# Designing a nanobody against ribosome-binding factor A

The target is ribosome-binding factor A from Myxococcota.

Target sequence: MADVKRSTRVAESLREELASLVSLELGDPRLVGVIIARVDLTDDLRFAKIYIRIMQTTVTEEDQKRALEGLARASGFLRREVTTRLSLRAAPELRFLYDAGQDARQRVEELLHEIDTDQKKKK

Starting nanobody, numbered sequentially rather than by an antibody scheme: QVQLQESGGGLVQAGGSLRLSCAASGNTSRVKGMGWYRQAPGKEREFVAAIDPLDDINYADSVKGRFTISRDNAKNTVYLQMNSLKPEDTAVYYCASSRGRYWGQGTQVTVSS

A model of the two together, with the target as the first chain:
Amino acid sequence: MADVKRSTRVAESLREELASLVSLELGDPRLVGVIIARVDLTDDLRFAKIYIRIMQTTVTEEDQKRALEGLARASGFLRREVTTRLSLRAAPELRFLYDAGQDARQRVEELLHEIDTDQKKKK
Amino acid sequence: QVQLQESGGGLVQAGGSLRLSCAASGNTSRVKGMGWYRQAPGKEREFVAAIDPLDDINYADSVKGRFTISRDNAKNTVYLQMNSLKPEDTAVYYCASSRGRYWGQGTQVTVSS
């Protein structure tokens, strides 16, 4: 609890450096449009969950899989680079996950639109 | 700060070959992806080729099969081998890193018919 501030600051720095590396330094086409949305980092700075989104109108399960495979392939490079850039004593383990919370929010918005349309019909 | 220096440009007849080099210097620890762009007179600068730290290579469709990008990690240098040159390849060729965050001064390539 007392060190939430440091791990939170490091997690934001990790998000920024990963976003920069993916957008500027990697040429894998599977990574086009990938957004580093959020990072959850353990208090000991040893394990990070990296939540991604994809900048496109409709994101399929295949799109998600392709992006995660590209990130998994680049994981060793990304770990080494962020460790160097943030001057960490040890490379954190990175686990890349698709941000399902954003998709759930979008689905709720779609359902509310359908409900609103159905109410107009019943009138 | 990263400095990029191109070399190898010149005048060549159509069908000929040139090899461009780009040496990176300065704070190169953050320079990972490198590539080439070109700009012909009256046209916008366009992508030609790039190579990233994992050896992912991308080419513009107009140069595929004719141009080859490579790098020497020990020298922080990338190369562009240009074969089967055409007059439409005439342009100033720019080395770039980090998708154009850093640019070289350019080297002229002129392909005569």

Every structure and outcome here is a computed prediction, and nothing has been measured.

## 1. L to D at position 54

The binder's L54, in CDR2, rests against the target's R73 and A74 and hydrogen-bonds to R73 through its backbone. With aspartate here, the variant is predicted to associate far less readily than the starting design, which remains the incumbent.

No reliable bound arrangement emerges. A likely reason is that a short, charged side chain is costly to bury where leucine covers a partly nonpolar surface.

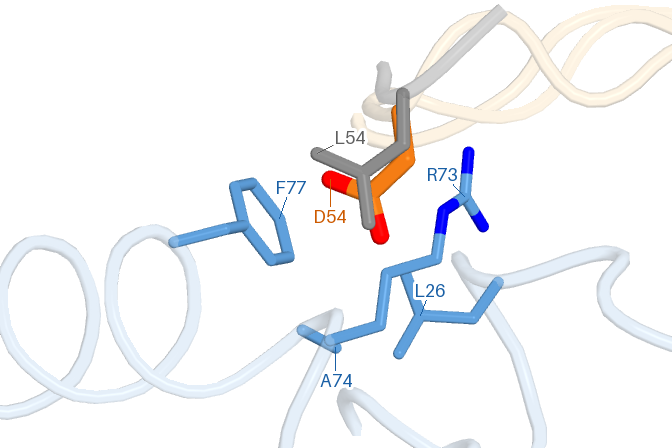
L to D at position 54, overlaid on the earlier pose, with the old side chain gray, the new one orange, and target L26, R73, A74 and F77 blue. Here and below, any dashes link polar atoms that lie close in one sampled model; the description keeps to bonds found in a majority of the models.

## 2. R to M at position 99

In CDR3, R99 hydrogen-bonds to the backbone of target S23 and L26 and leans on L24. The change to methionine seems to hurt predicted binding badly, and it is dropped.

The modelled complex becomes uncertain. Methionine's side chain cannot donate hydrogen bonds, so it probably leaves the target's backbone carbonyls without a partner.

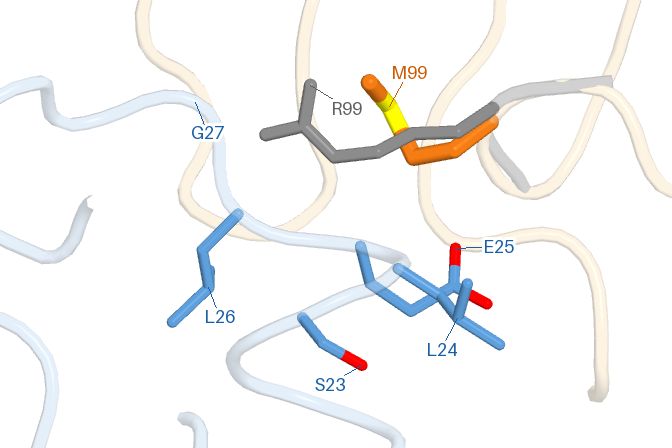
R to M at position 99, overlaid on the earlier pose beside target S23 through G27.

## 3. G to Y at position 33

The binder's G33, in CDR1, makes a backbone hydrogen bond to target E25. Tyrosine brings a predicted affinity gain, and this variant becomes the incumbent.

Y33 keeps that bond and also lies against target E25 and G27. The ring appears to fill space that glycine leaves empty.

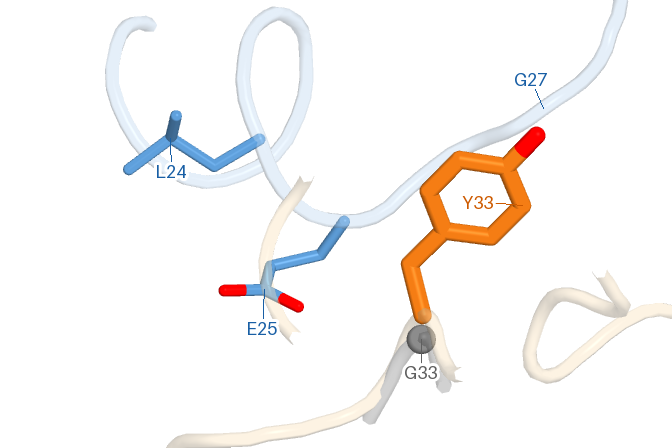
G to Y at position 33, with target L24, E25 and G27.

## 4. S to G at position 98

S98, in CDR3, offers its hydroxyl as a hydrogen-bond partner for target E25. In our computational screen, glycine is predicted to weaken binding greatly, so serine stays.

G98 only grazes target L24 and E25. Contacts shift elsewhere too: binder L54 and R101 take over packing against target L26 and L24 from P53 and R99. Losing the hydroxyl, perhaps along with a floppier loop, may unsettle the wider interface.

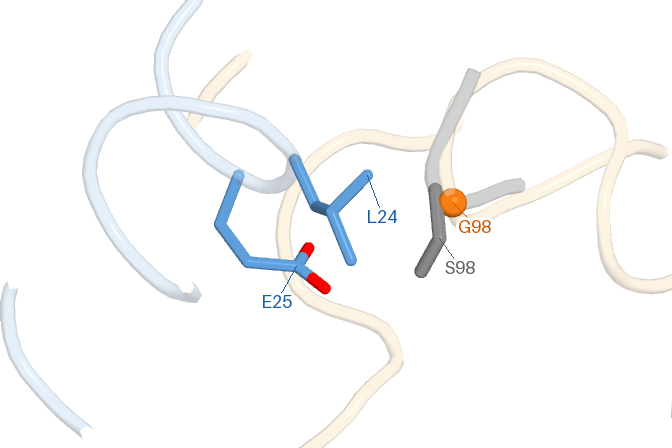
S to G at position 98, with target L24 and E25.

## 5. Y to F at position 33

The binder's Y33 touches target E25 and G27, and its backbone bonds to E25. With phenylalanine in place, the binder is expected to bind worse, and tyrosine is kept.

F33 retains those contacts and even reaches target L26, so the contacts do not explain the loss. The missing hydroxyl seems to matter, although it has no evident bonding partner on the target.

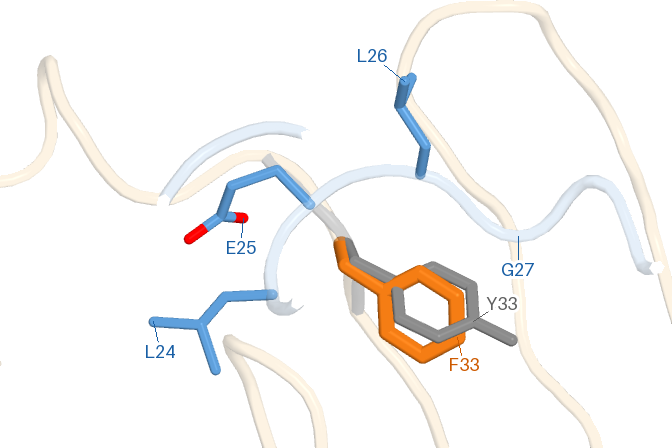
Y to F at position 33, with target L24 through G27.

## 6. D to I at position 56

D56, in CDR2, forms a salt bridge with target R73 but also presses against the negatively charged target D28. The isoleucine variant is predicted to associate more readily and becomes the incumbent, carrying Y33 with it.

I56 nestles against both D28 and R73, while binder L54 loses its contacts with R73. Relief of charge repulsion, together with the nonpolar packing, probably outweighs the lost salt bridge.

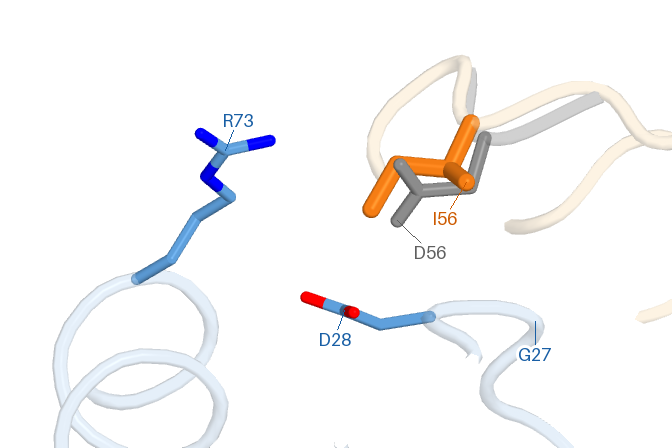
D to I at position 56, with target G27, D28 and R73.

## 7. P to T at position 53

The CDR2 residue P53 sits against target L26 and F77. The change to threonine appears to hurt modelled binding severely, and it is discarded.

The variant finds no convincing placement on the target. Proline restricts the backbone and presents a compact nonpolar ring, and either property could matter on this hydrophobic patch.

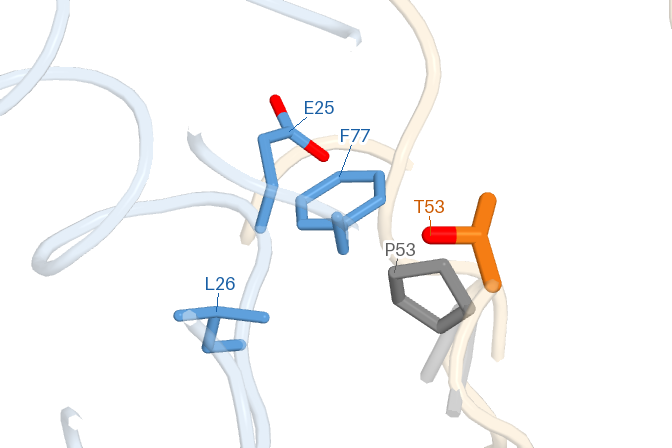
P to T at position 53, overlaid on the earlier pose with target E25, L26 and F77.

## 8. D to E at position 52

The binder's neighbouring D52 lies against target L26 and G27 and hydrogen-bonds to the G27 backbone. Glutamate gives a large predicted affinity loss, so aspartate remains.

There is no trustworthy complex to inspect. Since the charge is unchanged, length is the likely problem: an extra methylene may push the carboxylate past its backbone partner.

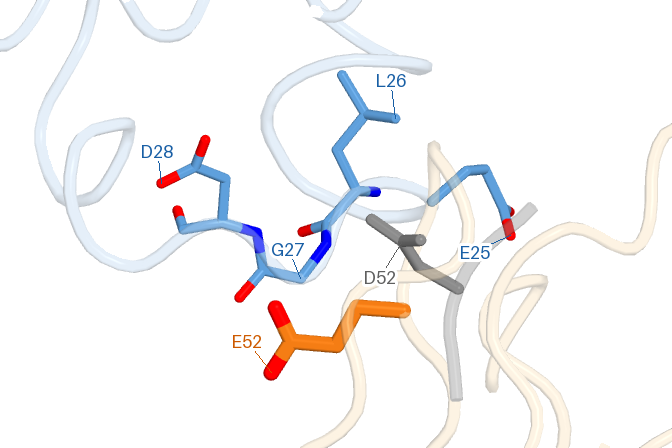
D to E at position 52, overlaid on the earlier pose with target E25 through D28.

## 9. R to K at position 99

Binder R99 still bonds to the backbone of target S23 and L26 and touches L24. Our screen predicts about the same binding with lysine, and the incumbent stands.

K99 preserves these contacts and also rests on S23. Set beside methionine, this suggests that the position needs a long, positively charged hydrogen-bond donor, which either residue can supply.

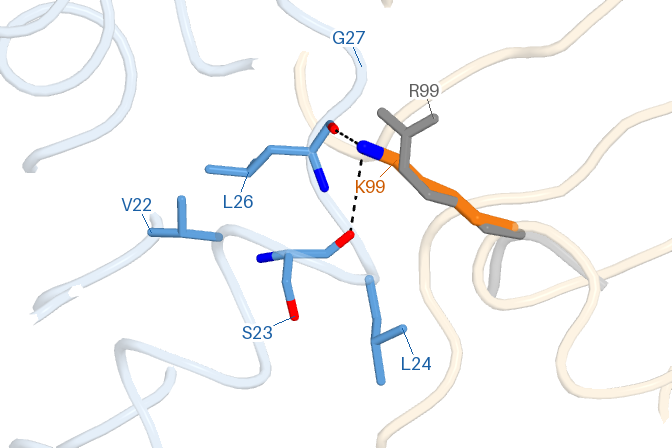
R to K at position 99, with target V22, S23, L24, L26 and G27.

## 10. N to R at position 58

N58, in CDR2, hydrogen-bonds to the backbone of target G27. With arginine in place, the binder is expected to bind about as well, and the mutation is not adopted.

R58 makes no lasting contact with the target. The asparagine's bond therefore looks dispensable, perhaps because binder D52 also engages G27.

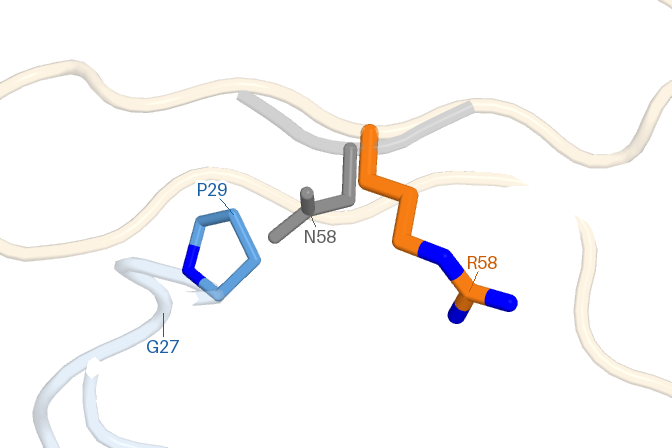
N to R at position 58, with target G27 and P29.

## 11. R to G at position 30

In CDR1, R30 forms a salt bridge with target E17. It also touches target R85 and bonds to it through the backbone, bringing like charges together. The glycine variant is predicted to associate about as readily as the incumbent, which stays.

G30 merely brushes target E81, and binder P53 gains contact with target E25. The attraction and repulsion around R30 may roughly cancel.

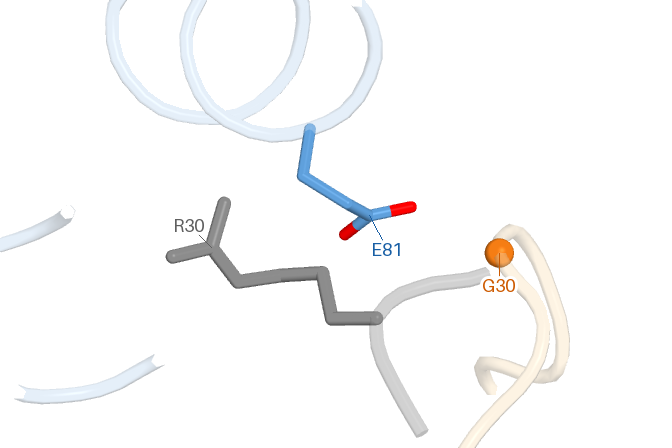
R to G at position 30, with the old binder overlaid on the new pose near target E81.

## 12. S to R at position 98

The small binder residue S98 hydrogen-bonds to target E25. The change to arginine seems to hurt predicted binding, and it is set aside.

R98 lies against target L24 and bonds to the L26 backbone, but the E25 bond is gone. These new contacts may offer partial compensation, which would explain why arginine costs less than glycine.

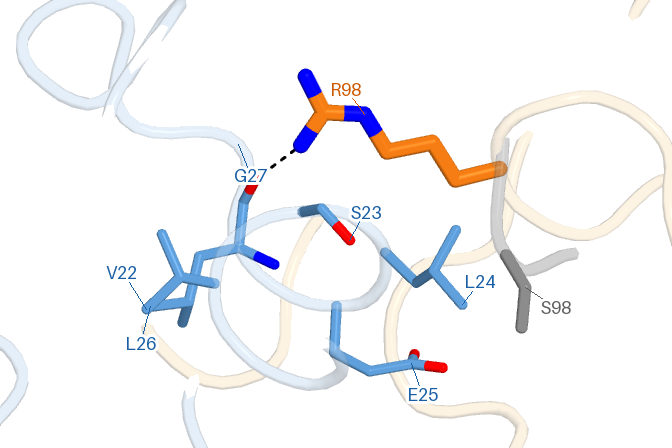
S to R at position 98, with target V22 through G27.

## 13. R to Y at position 30

Binder R30 pairs with target E17 and sits against target R85. Tyrosine leaves predicted affinity roughly level, so the incumbent is unchanged.

Y30 rests on R85 without the salt bridge or the backbone bond. As with glycine, a favorable and an unfavorable charge interaction vanish together, apparently at little net cost.

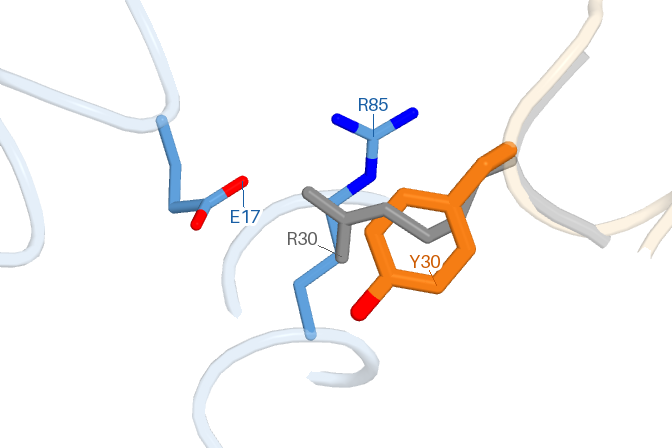
R to Y at position 30, with target E17 and R85.

## 14. L to S at position 54

In the incumbent, L54 contacts target A74. Our screen predicts much weaker binding with serine, and leucine is retained.

S54 makes a backbone hydrogen bond to target R73 but loses the A74 contact. Both serine and aspartate fare poorly here, which points to a need for hydrophobic bulk beyond simply avoiding charge.

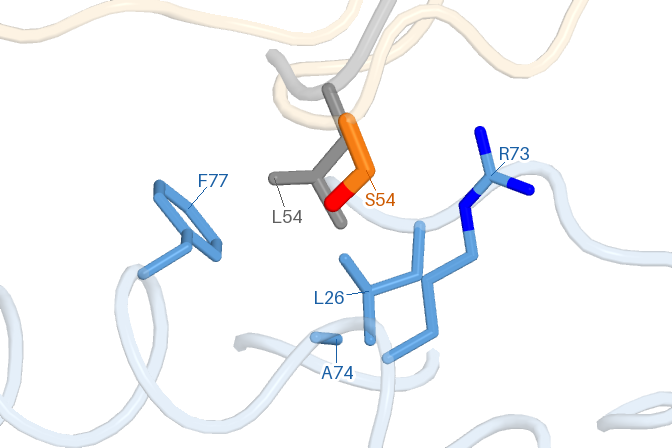
L to S at position 54, with target L26, R73, A74 and F77.

## 15. R to P at position 30

Binder R30 reaches target E17 with its side chain and bonds to target R85 with its backbone. With proline in place, modelled binding is much the same, and arginine stays.

P30 settles against target E81 instead. Tolerance of glycine, tyrosine and proline suggests that the interface depends little on this side chain.

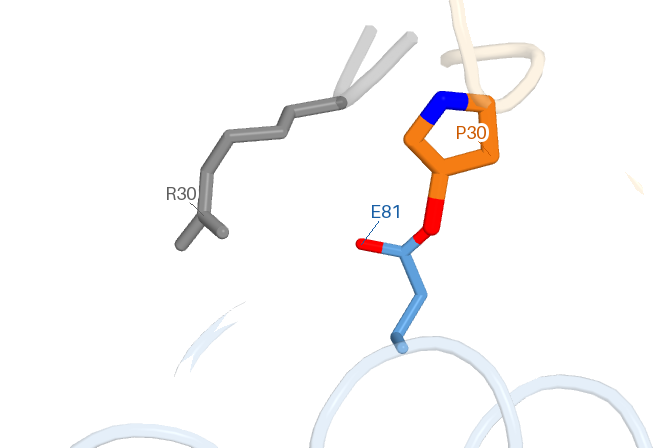
R to P at position 30, with the old binder overlaid on the new pose near target E81.

## 16. P to I at position 53

The ring of binder P53 meets target L26 and F77. The isoleucine variant is predicted to associate far less readily than the incumbent and is rejected.

I53 keeps those partners and adds packing and a backbone-to-backbone hydrogen bond with target E25, while binder L54 gains contact with L26 and F77. However, binder K32 stops packing against E25, I56 leaves target D28, and N58 loses its bond to target G27. The branched side chain may fit only by displacing the loop.

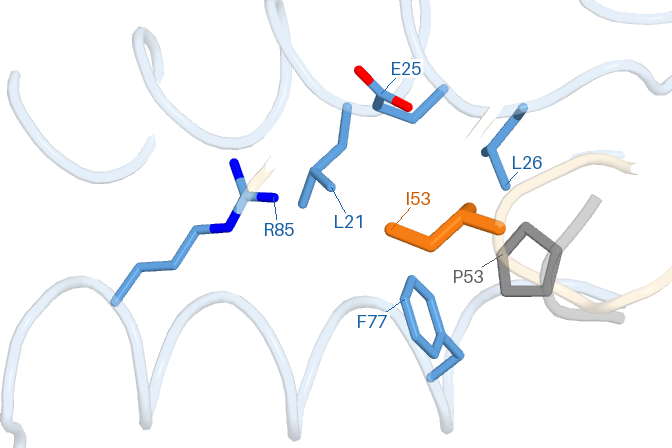
P to I at position 53, with target L21, E25, L26, F77 and R85.

## 17. R to K at position 101

R101, in CDR3, makes only glancing contact with target L24. The change to lysine seems to do essentially nothing to predicted binding and is not carried forward.

K101 skims L24 just as lightly. A charge-preserving swap at the edge of the interface probably has little to disturb.

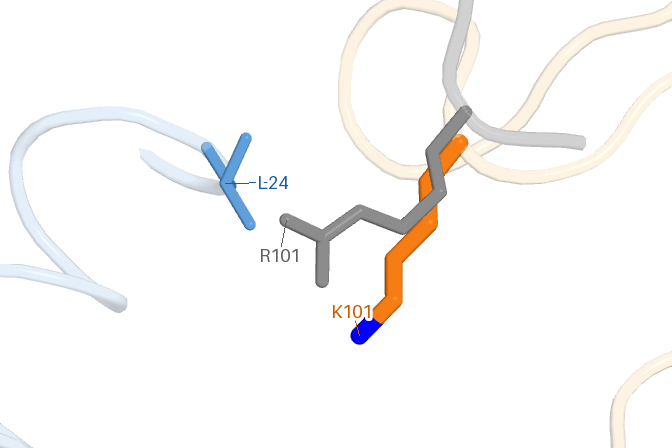
R to K at position 101, with target L24.

## 18. P to L at position 53

Binder P53 covers the patch formed by target L26 and F77. Leucine gives a predicted affinity loss, though a smaller one than threonine or isoleucine, and proline stays.

L53 touches target E25, L26, F77 and E81 and bonds backbone to backbone with E25. Binder L54 and R99 gain contacts too, but I56 loses target D28, N58 its bond to target G27, and R99 its bond to target S23. Proline's value plausibly lies in a loop shape that added hydrophobic contact cannot replace.

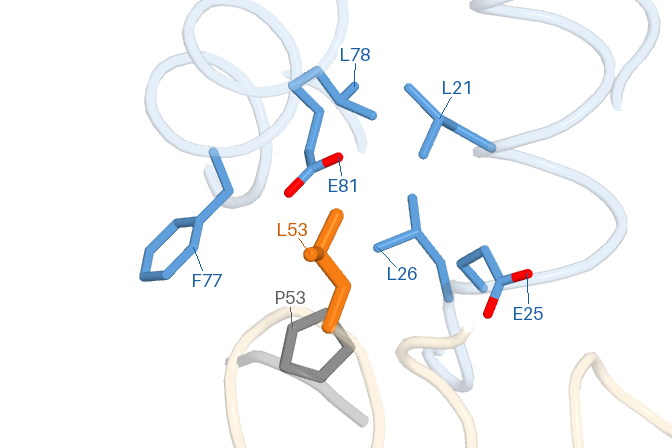
P to L at position 53, with target L21, E25, L26, F77, L78 and E81.

## The final design

The best design is variant 6, which combines G to Y at position 33 with D to I at position 56. It is predicted to bind far better than the starting nanobody, and its interface is modelled with confidence.

Final sequence: QVQLQESGGGLVQAGGSLRLSCAASGNTSRVKYMGWYRQAPGKEREFVAAIDPLDIINYADSVKGRFTISRDNAKNTVYLQMNSLKPEDTAVYYCASSRGRYWGQGTQVTVSS

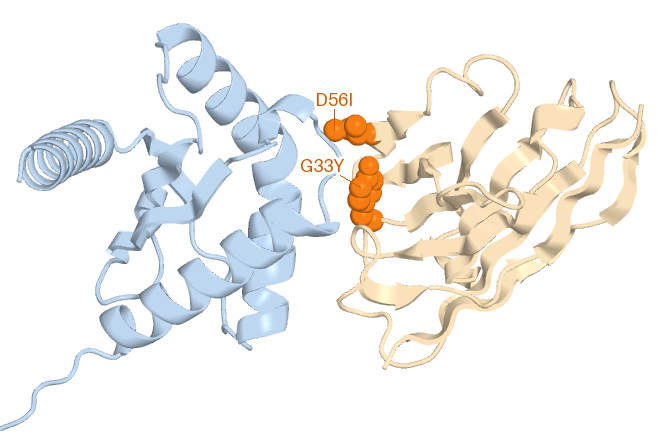
The final complex, with the target pale blue, the binder pale orange, and the mutated side chains Y33 and I56 as orange spheres.

## What this target wants from a binder

The predictions favor a binder that grips the target from S23 to G27 with well-placed hydrogen bonds. That means aspartate at binder position 52 for the G27 backbone, serine at 98 for E25, and arginine or lysine at 99 for the backbone of S23 and L26. At position 33, tyrosine covers this stretch and is preferred to both glycine and phenylalanine.

Nearby, they favor a nonpolar CDR2 surface: proline at 53 against target L26 and F77, leucine at 54 against target A74, and isoleucine at 56 against target D28 and R73. Binder K32 contacts target E25 and F77 and forms a salt bridge with E81, but its importance is untested. Positions 30, 58 and 101 tolerate the mutations tried, with no predicted gain.

The predictions argue against small polar residues at 54, aspartate at 56 beside the target's D28, a longer acid at 52, and losing the hydrogen bonds made by 98 or 99. They also disfavor replacing P53, even with a residue that touches more of the target.